Nanobody substitutions against a DUF2783 domain-containing protein

A helical tyrosine, with its broad ring and hydrogen-bonding hydroxyl, was the most distinctive residue of the site on this target, a DUF2783 domain-containing protein from Betaproteobacteria. All structures and changes in binding described here were computed, and none was measured.

Target sequence: MTALPLSDLEDIYDELAEAIDRVGPAQETVFLAKLTLALAHHLGDRALISKLIRDCEMPVEEAESPDTLSL

Starting nanobody: QVQLQESGGGLVQAGSSLRLACAATGSFIGIDRTGWYRQAPGKQRGMVAIIRSSGRTEYADSVKGRFTISRDNAKNTVYLQMNSLKPEDTATYYCHAIVLIPGDYLPKAYAYWGQGTQVTVSS

Predicted structure:
Amino acid sequence: MTALPLSDLEDIYDELAEAIDRVGPAQETVFLAKLTLALAHHLGDRALISKLIRDCEMPVEEAESPDTLSL
Amino acid sequence: QVQLQESGGGLVQAGSSLRLACAATGSFIGIDRTGWYRQAPGKQRGMVAIIRSSGRTEYADSVKGRFTISRDNAKNTVYLQMNSLKPEDTATYYCHAIVLIPGDYLPKAYAYWGQGTQVTVSS
Repeated sequence: MTALPLSDLEDIYDELAEAIDRVGPAQETVFLAKLTLALAHHLGDRALISKLIRDCEMPVEEAESPDTLSL
Repeated sequence: QVQLQESGGGLVQAGSSLRLACAATGSFIGIDRTGWYRQAPGKQRGMVAIIRSSGRTEYADSVKGRFTISRDNAKNTVYLQMNSLKPEDTATYYCHAIVLIPGDYLPKAYAYWGQGTQVTVSS
């Protein structure tokens, strides 16, 4: 399985943001669930999907202080 | 690596306007949300305005109708237009963003803060 280049990920993120805007906050959760299940259907690897779900539960991390942000 | 650079602060008279800018630089997939927070001496840092990747905005009651947050995706820059400034708006204004970064296995999300820009409103 080949990873997408960064530019494709940037474009996909923009498409997602626009779609979320179009569906509105009341429909956002069901939209993302449908998209996730559609991707899972095409990927066809249940163990990988279950692992990704667990790993995406990780909370947002604080970046280092401003004097150490250049990494 | 991601950095947030604030600009546009200054000393102005009450009733004046200022426009703050927060430019994100570095390699990243996208920004989930960008916000402006402010802190006056002896006070806790508080939310002023937030703009989400979808374009949805949220404002503190004290600035609603006077401040407008906006985004220029081509420049990865978020602006805070501050109109009808009052002495109580005096504070250090900080940019805050949640940024999605590529990882070896899955995207990761990090919160970043800028260094702050001073806004002083004299009466």

Numbering ran sequentially along each chain. The tyrosine, target Y13, met all three of the binder's CDR loops, and CDR3 also followed the target loop from V60 to A63. Each variant was compared with its parent, the best design up to that point.

Variant 1. The substitutions were S53->N in CDR2, where serine rested against target Y13, and A109->K in CDR3, where alanine touched target V60 and shared a backbone hydrogen bond with E61. Their predicted effect was to weaken binding greatly. The variant could not be placed reliably on the target. A long, charged lysine may have fitted poorly beside V60, but the asparagine could also have been responsible.

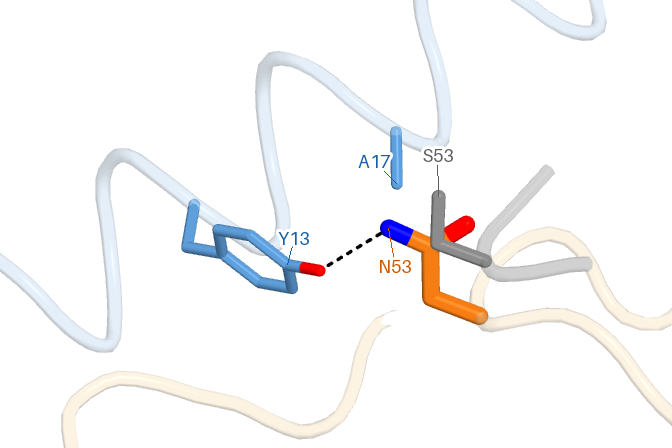
S53->N is shown near target Y13 and A17, with the old side chain gray, the new one orange and target residues blue. Dashes in these pictures mark polar contacts in a single prediction; the text goes by what most predictions agree on, which may be fewer bonds.

Variant 2. I31->M changed a CDR1 residue whose backbone hydrogen-bonded to target Y13, and S54->F replaced a CDR2 serine lying against target D21. Computed affinity came out behind the parent's. M31 kept its bond and F54 reached target A17, I20 and D21, but binder D32 lost its backbone bond to Y13. The added contact perhaps came at the cost of shifting CDR1.

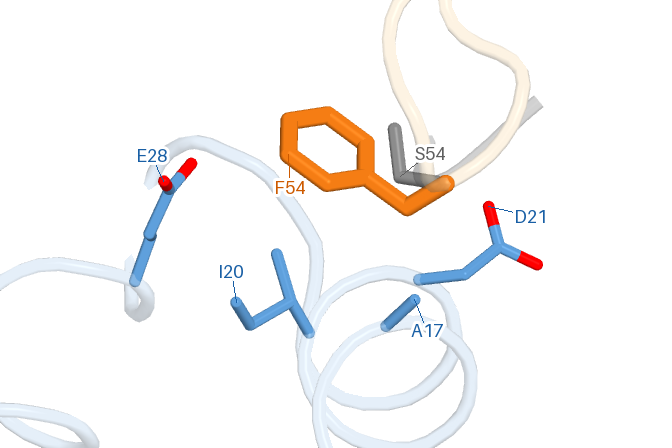
S54->F is shown with target A17, I20, D21 and E28.

Variant 3. G30->I replaced a CDR1 glycine that grazed target Y13. A111->I replaced a CDR3 alanine that touched target E62 and made backbone hydrogen bonds with E61 and A63. In silico, the pair lowered affinity sharply, and no dependable pose emerged. A branched side chain could have restricted the CDR1 turn or crowded the paired backbones.

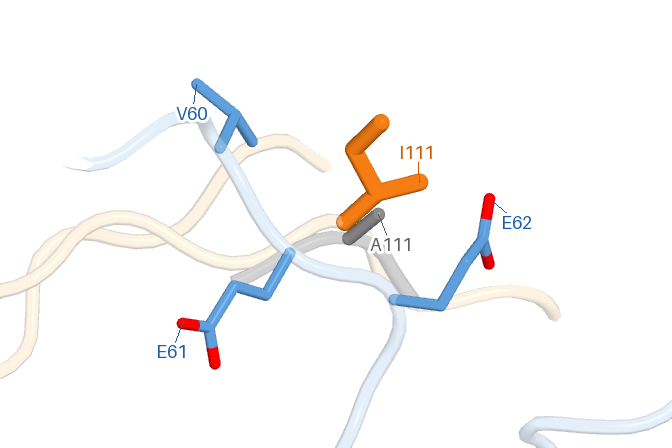
A111->I is shown with target V60, E61 and E62.

Variant 4. In CDR3, K108->R changed a lysine with no lasting hold on the target, and Y110->I changed a tyrosine resting on target E61. Together they yielded a tighter predicted binder, which became the parent. R108 formed a salt bridge with E61, while I110 touched both E61 and A63. Arginine's broad charged group and isoleucine's compact hydrocarbon plausibly suited this acidic loop, though their contributions were not separated.

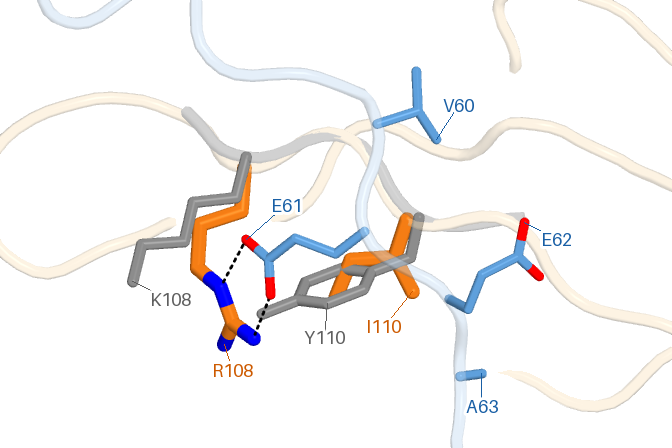
Y110->I and K108->R are shown with target V60, E61, E62 and A63.

Variant 5. I31->V shortened the CDR1 residue bonded through its backbone to target Y13, and I110->K put a charge where isoleucine met target E61 and A63. The modelled result was weaker binding. K110 kept those neighbors without forming a salt bridge, and V31 only brushed Y13. The lost hydrogen bond was a likely cost, with no new charge pair to offset it.

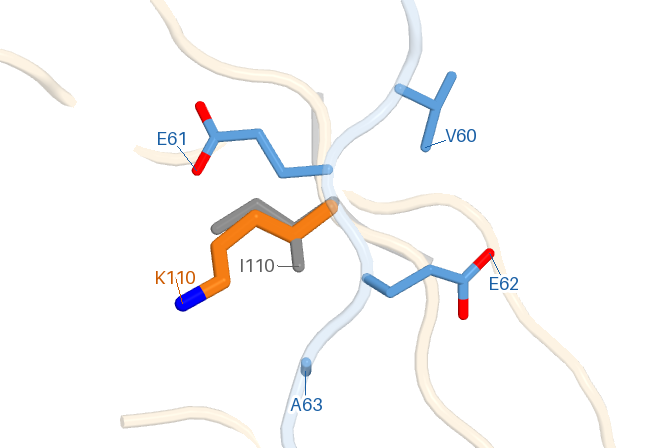
I110->K is shown with target V60, E61, E62 and A63.

Variant 6. I29->S altered a CDR1 isoleucine nestled against target L9 and Y13, while I110->R altered the one against target E61 and A63. Predicted affinity fell far behind the parent's. R110 gained a salt bridge to E61 but left A63, and S29 merely skimmed the helix. A further charge pair apparently could not make up for the lost nonpolar contact.

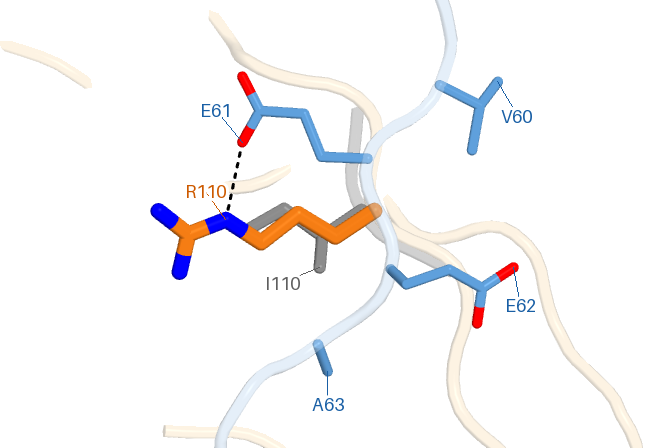
I110->R is shown with target V60, E61, E62 and A63.

Variant 7. Y105->E replaced a CDR3 tyrosine that lay against target L52 and D55 and hydrogen-bonded to D55. It came with I110->T, at the position touching target E61 and A63. These substitutions were expected to lower affinity considerably. E105 traded the tyrosine's contacts for a salt bridge with target K51, and T110 retained only A63. Glutamate probably covered L52 poorly and may have been repelled by D55.

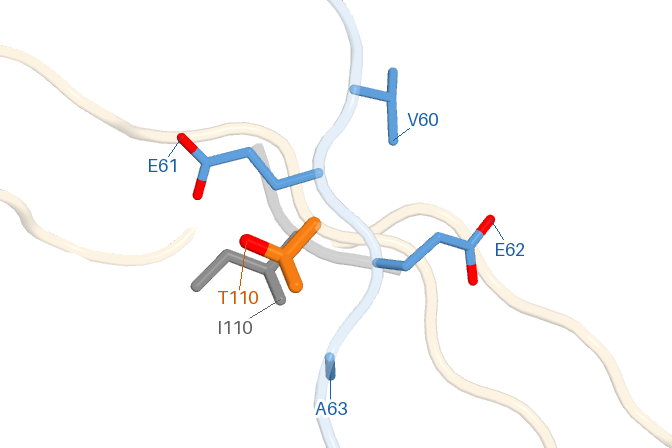
I110->T is shown with target V60, E61, E62 and A63.

Variant 8. S53->M lengthened the CDR2 residue beside target Y13, and P102->A removed a CDR3 proline that leaned on target L6. The pair gave a tighter binder in the prediction and was carried forward in the new parent. M53 spread across target Y13, L16, A17 and I20, whereas A102 only grazed L6 and L9. A flexible, nonpolar methionine filling this hydrophobic helix face was the likelier explanation, although the alanine may also have helped.

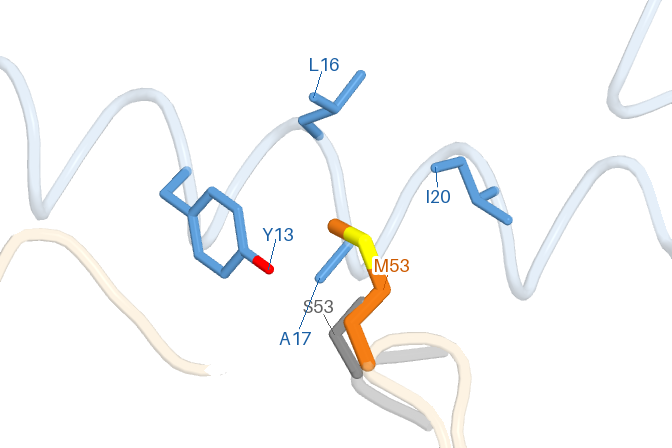
S53->M is shown with target Y13, L16, A17 and I20.

Variant 9. I29->F enlarged the CDR1 residue against target L9 and Y13, and M53->P replaced the methionine spanning target Y13, L16, A17 and I20. Modelled binding weakened greatly. F29 touched L6 and L9 but left Y13, and P53 reached only Y13. Binder R56 also lost target P25, and binder Y105 lost its bond to D55. Uncovering the hydrophobic face probably hurt, and the distant losses suggested a shifted pose.

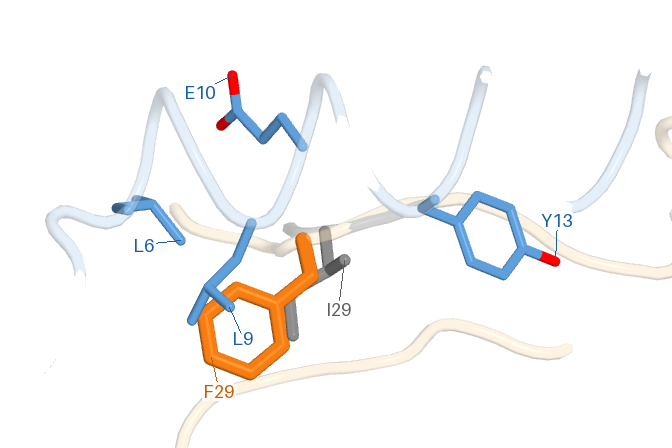
I29->F is shown with target L6, L9, E10 and Y13.

Variant 10. I29->F, at the contact with target L9 and Y13, was now paired with A111->S, at the backbone bonds to target E61 and A63. Computed affinity came out well behind the parent's. S111 kept those bonds and added one to E62. F29 met L9 and E10 but again left Y13, and binder D32 lost its bond to that tyrosine. Disruption around Y13 seemed to outweigh the new bond.

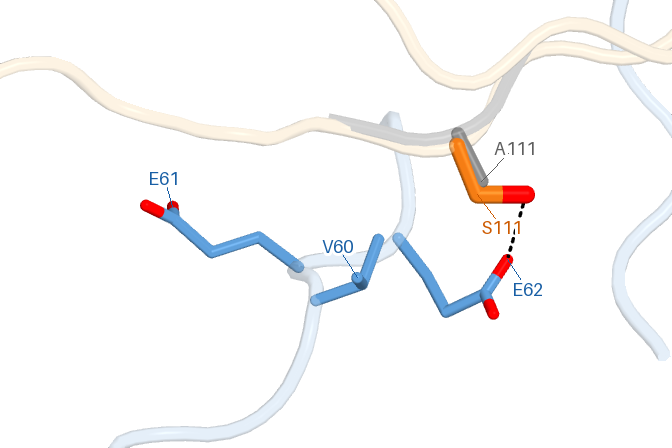
A111->S is shown with target V60, E61 and E62.

Variant 11. D32->V changed a CDR1 residue bonded through its backbone to target Y13. Y105->F removed the hydroxyl from the ring that met target L52 and hydrogen-bonded to D55. In silico, affinity dropped steeply. V32 scarcely reached Y13, F105 held no stable contact, and binder L106 lost target C56. The hydroxyl may have anchored this part of CDR3, though the CDR1 loss confounded that reading.

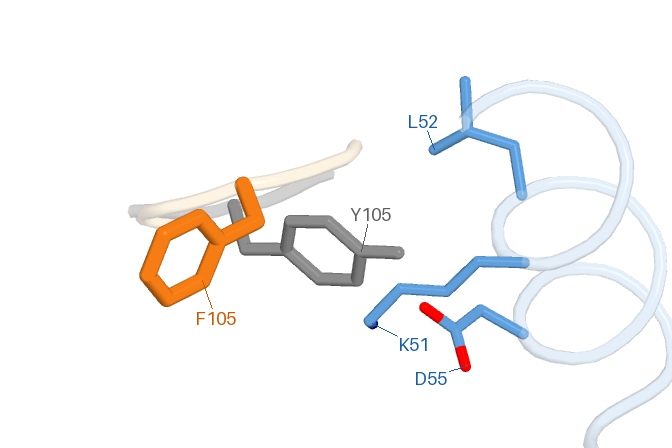
Y105->F is shown with target K51, L52 and D55.

Variant 12. I98->L and A109->H changed the CDR3 residues touching target V60, the latter also backbone-bonded to E61. They yielded a much looser predicted binder. L98 stayed on V60, while H109 kept the bond but left V60. Binder L106 lost target C56, although binder D32 gained a hydrogen bond to Y13. As with lysine earlier, position 109 may have lacked room for a large side chain.

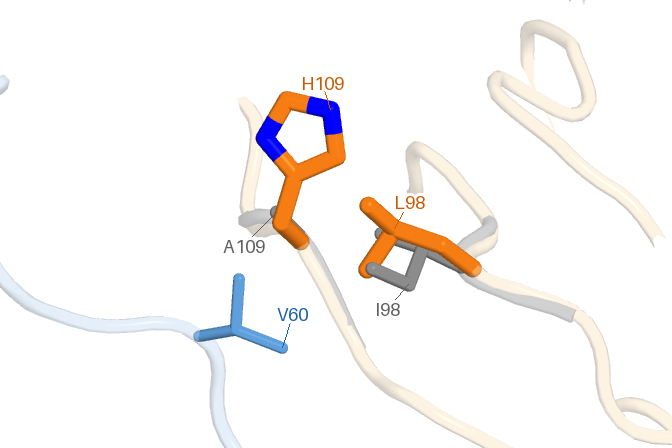
A109->H and I98->L are shown with target V60.

Variant 13. In CDR1, F28->L replaced a ring that only brushed target L6 and E10, and D32->G removed the side chain of a residue backbone-bonded to target Y13. Binding was predicted to weaken greatly. L28 made the same faint contacts and G32 kept the bond, so the contacts did not explain the result.

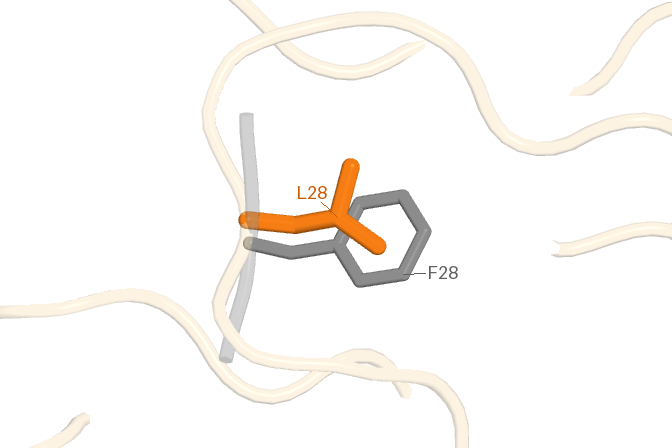
F28->L is shown alone, with no target residue close enough to be drawn.

Variant 14. G30->F replaced the CDR1 glycine at the edge of target Y13. R56->N replaced a CDR2 arginine that lay against target P25 and formed a salt bridge with E28. Predicted affinity trailed the parent's by a wide margin, and the binder's placement was uncertain. Asparagine lacked the charge for that bridge. Both replacements of G30 had now accompanied an unresolved pose, hinting that the loop needed glycine.

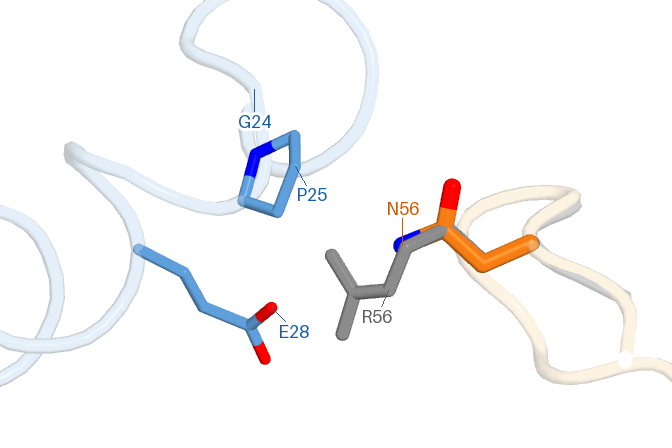
R56->N is shown with target G24, P25 and E28, with the variant laid onto the earlier design's pose.

Variant 15. D32->E lengthened the CDR1 residue backbone-bonded to target Y13, and Y105->I replaced the tyrosine on target L52 and D55. The calculation pointed to much lower affinity. E32 kept its bond and binder S54 gained contact with target D21, but I105 found no consistent partner and binder L106 lost target C56. The resemblance to variant 11 suggested that hydrophobicity alone was insufficient at 105.

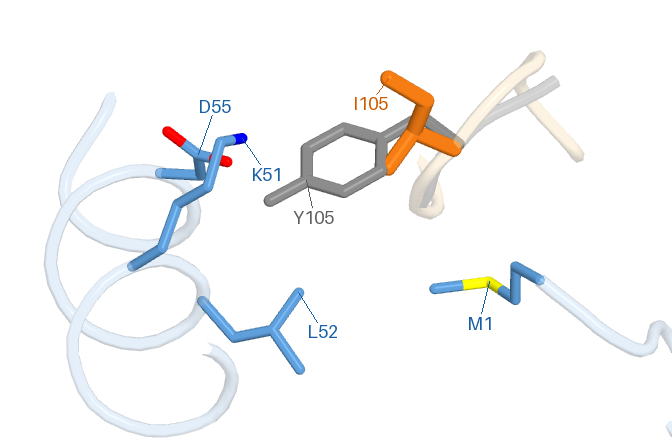
Y105->I is shown with target M1, K51, L52 and D55.

Variant 16. In CDR3, I98->V trimmed the residue against target V60, and Y112->T replaced the ring against target A63. The outcome was a looser modelled binder. V98 still met V60, but T112 hardly reached A63. The smaller side chains probably covered the loop less fully.

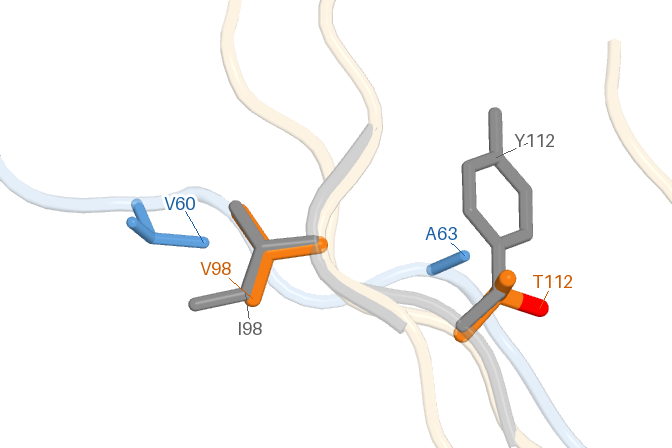
I98->V and Y112->T are shown with target V60 and A63.

The best design was variant 8, which carried S53->M, P102->A, K108->R and Y110->I. It was predicted to bind far better than the starting nanobody, with moderate confidence in the interface. Its framework residues R45 and W113 also touched target L71.

Final sequence: QVQLQESGGGLVQAGSSLRLACAATGSFIGIDRTGWYRQAPGKQRGMVAIIRMSGRTEYADSVKGRFTISRDNAKNTVYLQMNSLKPEDTATYYCHAIVLIAGDYLPRAIAYWGQGTQVTVSS

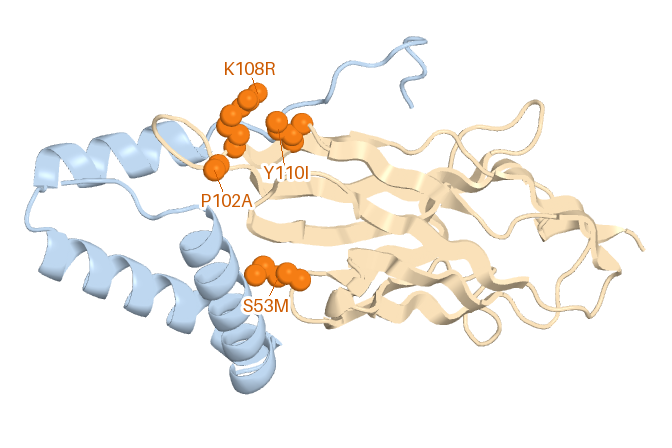
The whole final complex is shown with the target pale blue, the binder pale orange and the side chains that differ from the start as orange spheres.

Because substitutions came in pairs, each preference was an inference. On the target's Y13 helix, the predictions favored isoleucine at binder position 29, a long nonpolar side chain at 53, and an unchanged G30, I31 and D32, preserving the backbone bonds to Y13. Near target L52, D55 and C56, they favored tyrosine at 105, supplying both ring and hydroxyl, with L106 beside it. Along target V60 to A63, they favored small residues at the backbone-paired positions 109 and 111, isoleucine at 98 and 110, and a ring at 112. Arginines at 56 and 108 suited target E28 and E61. The predictions disfavored bulk at 30 and 109, and any salt bridge or hydrogen bond gained while nonpolar contact or the hold on Y13 was lost.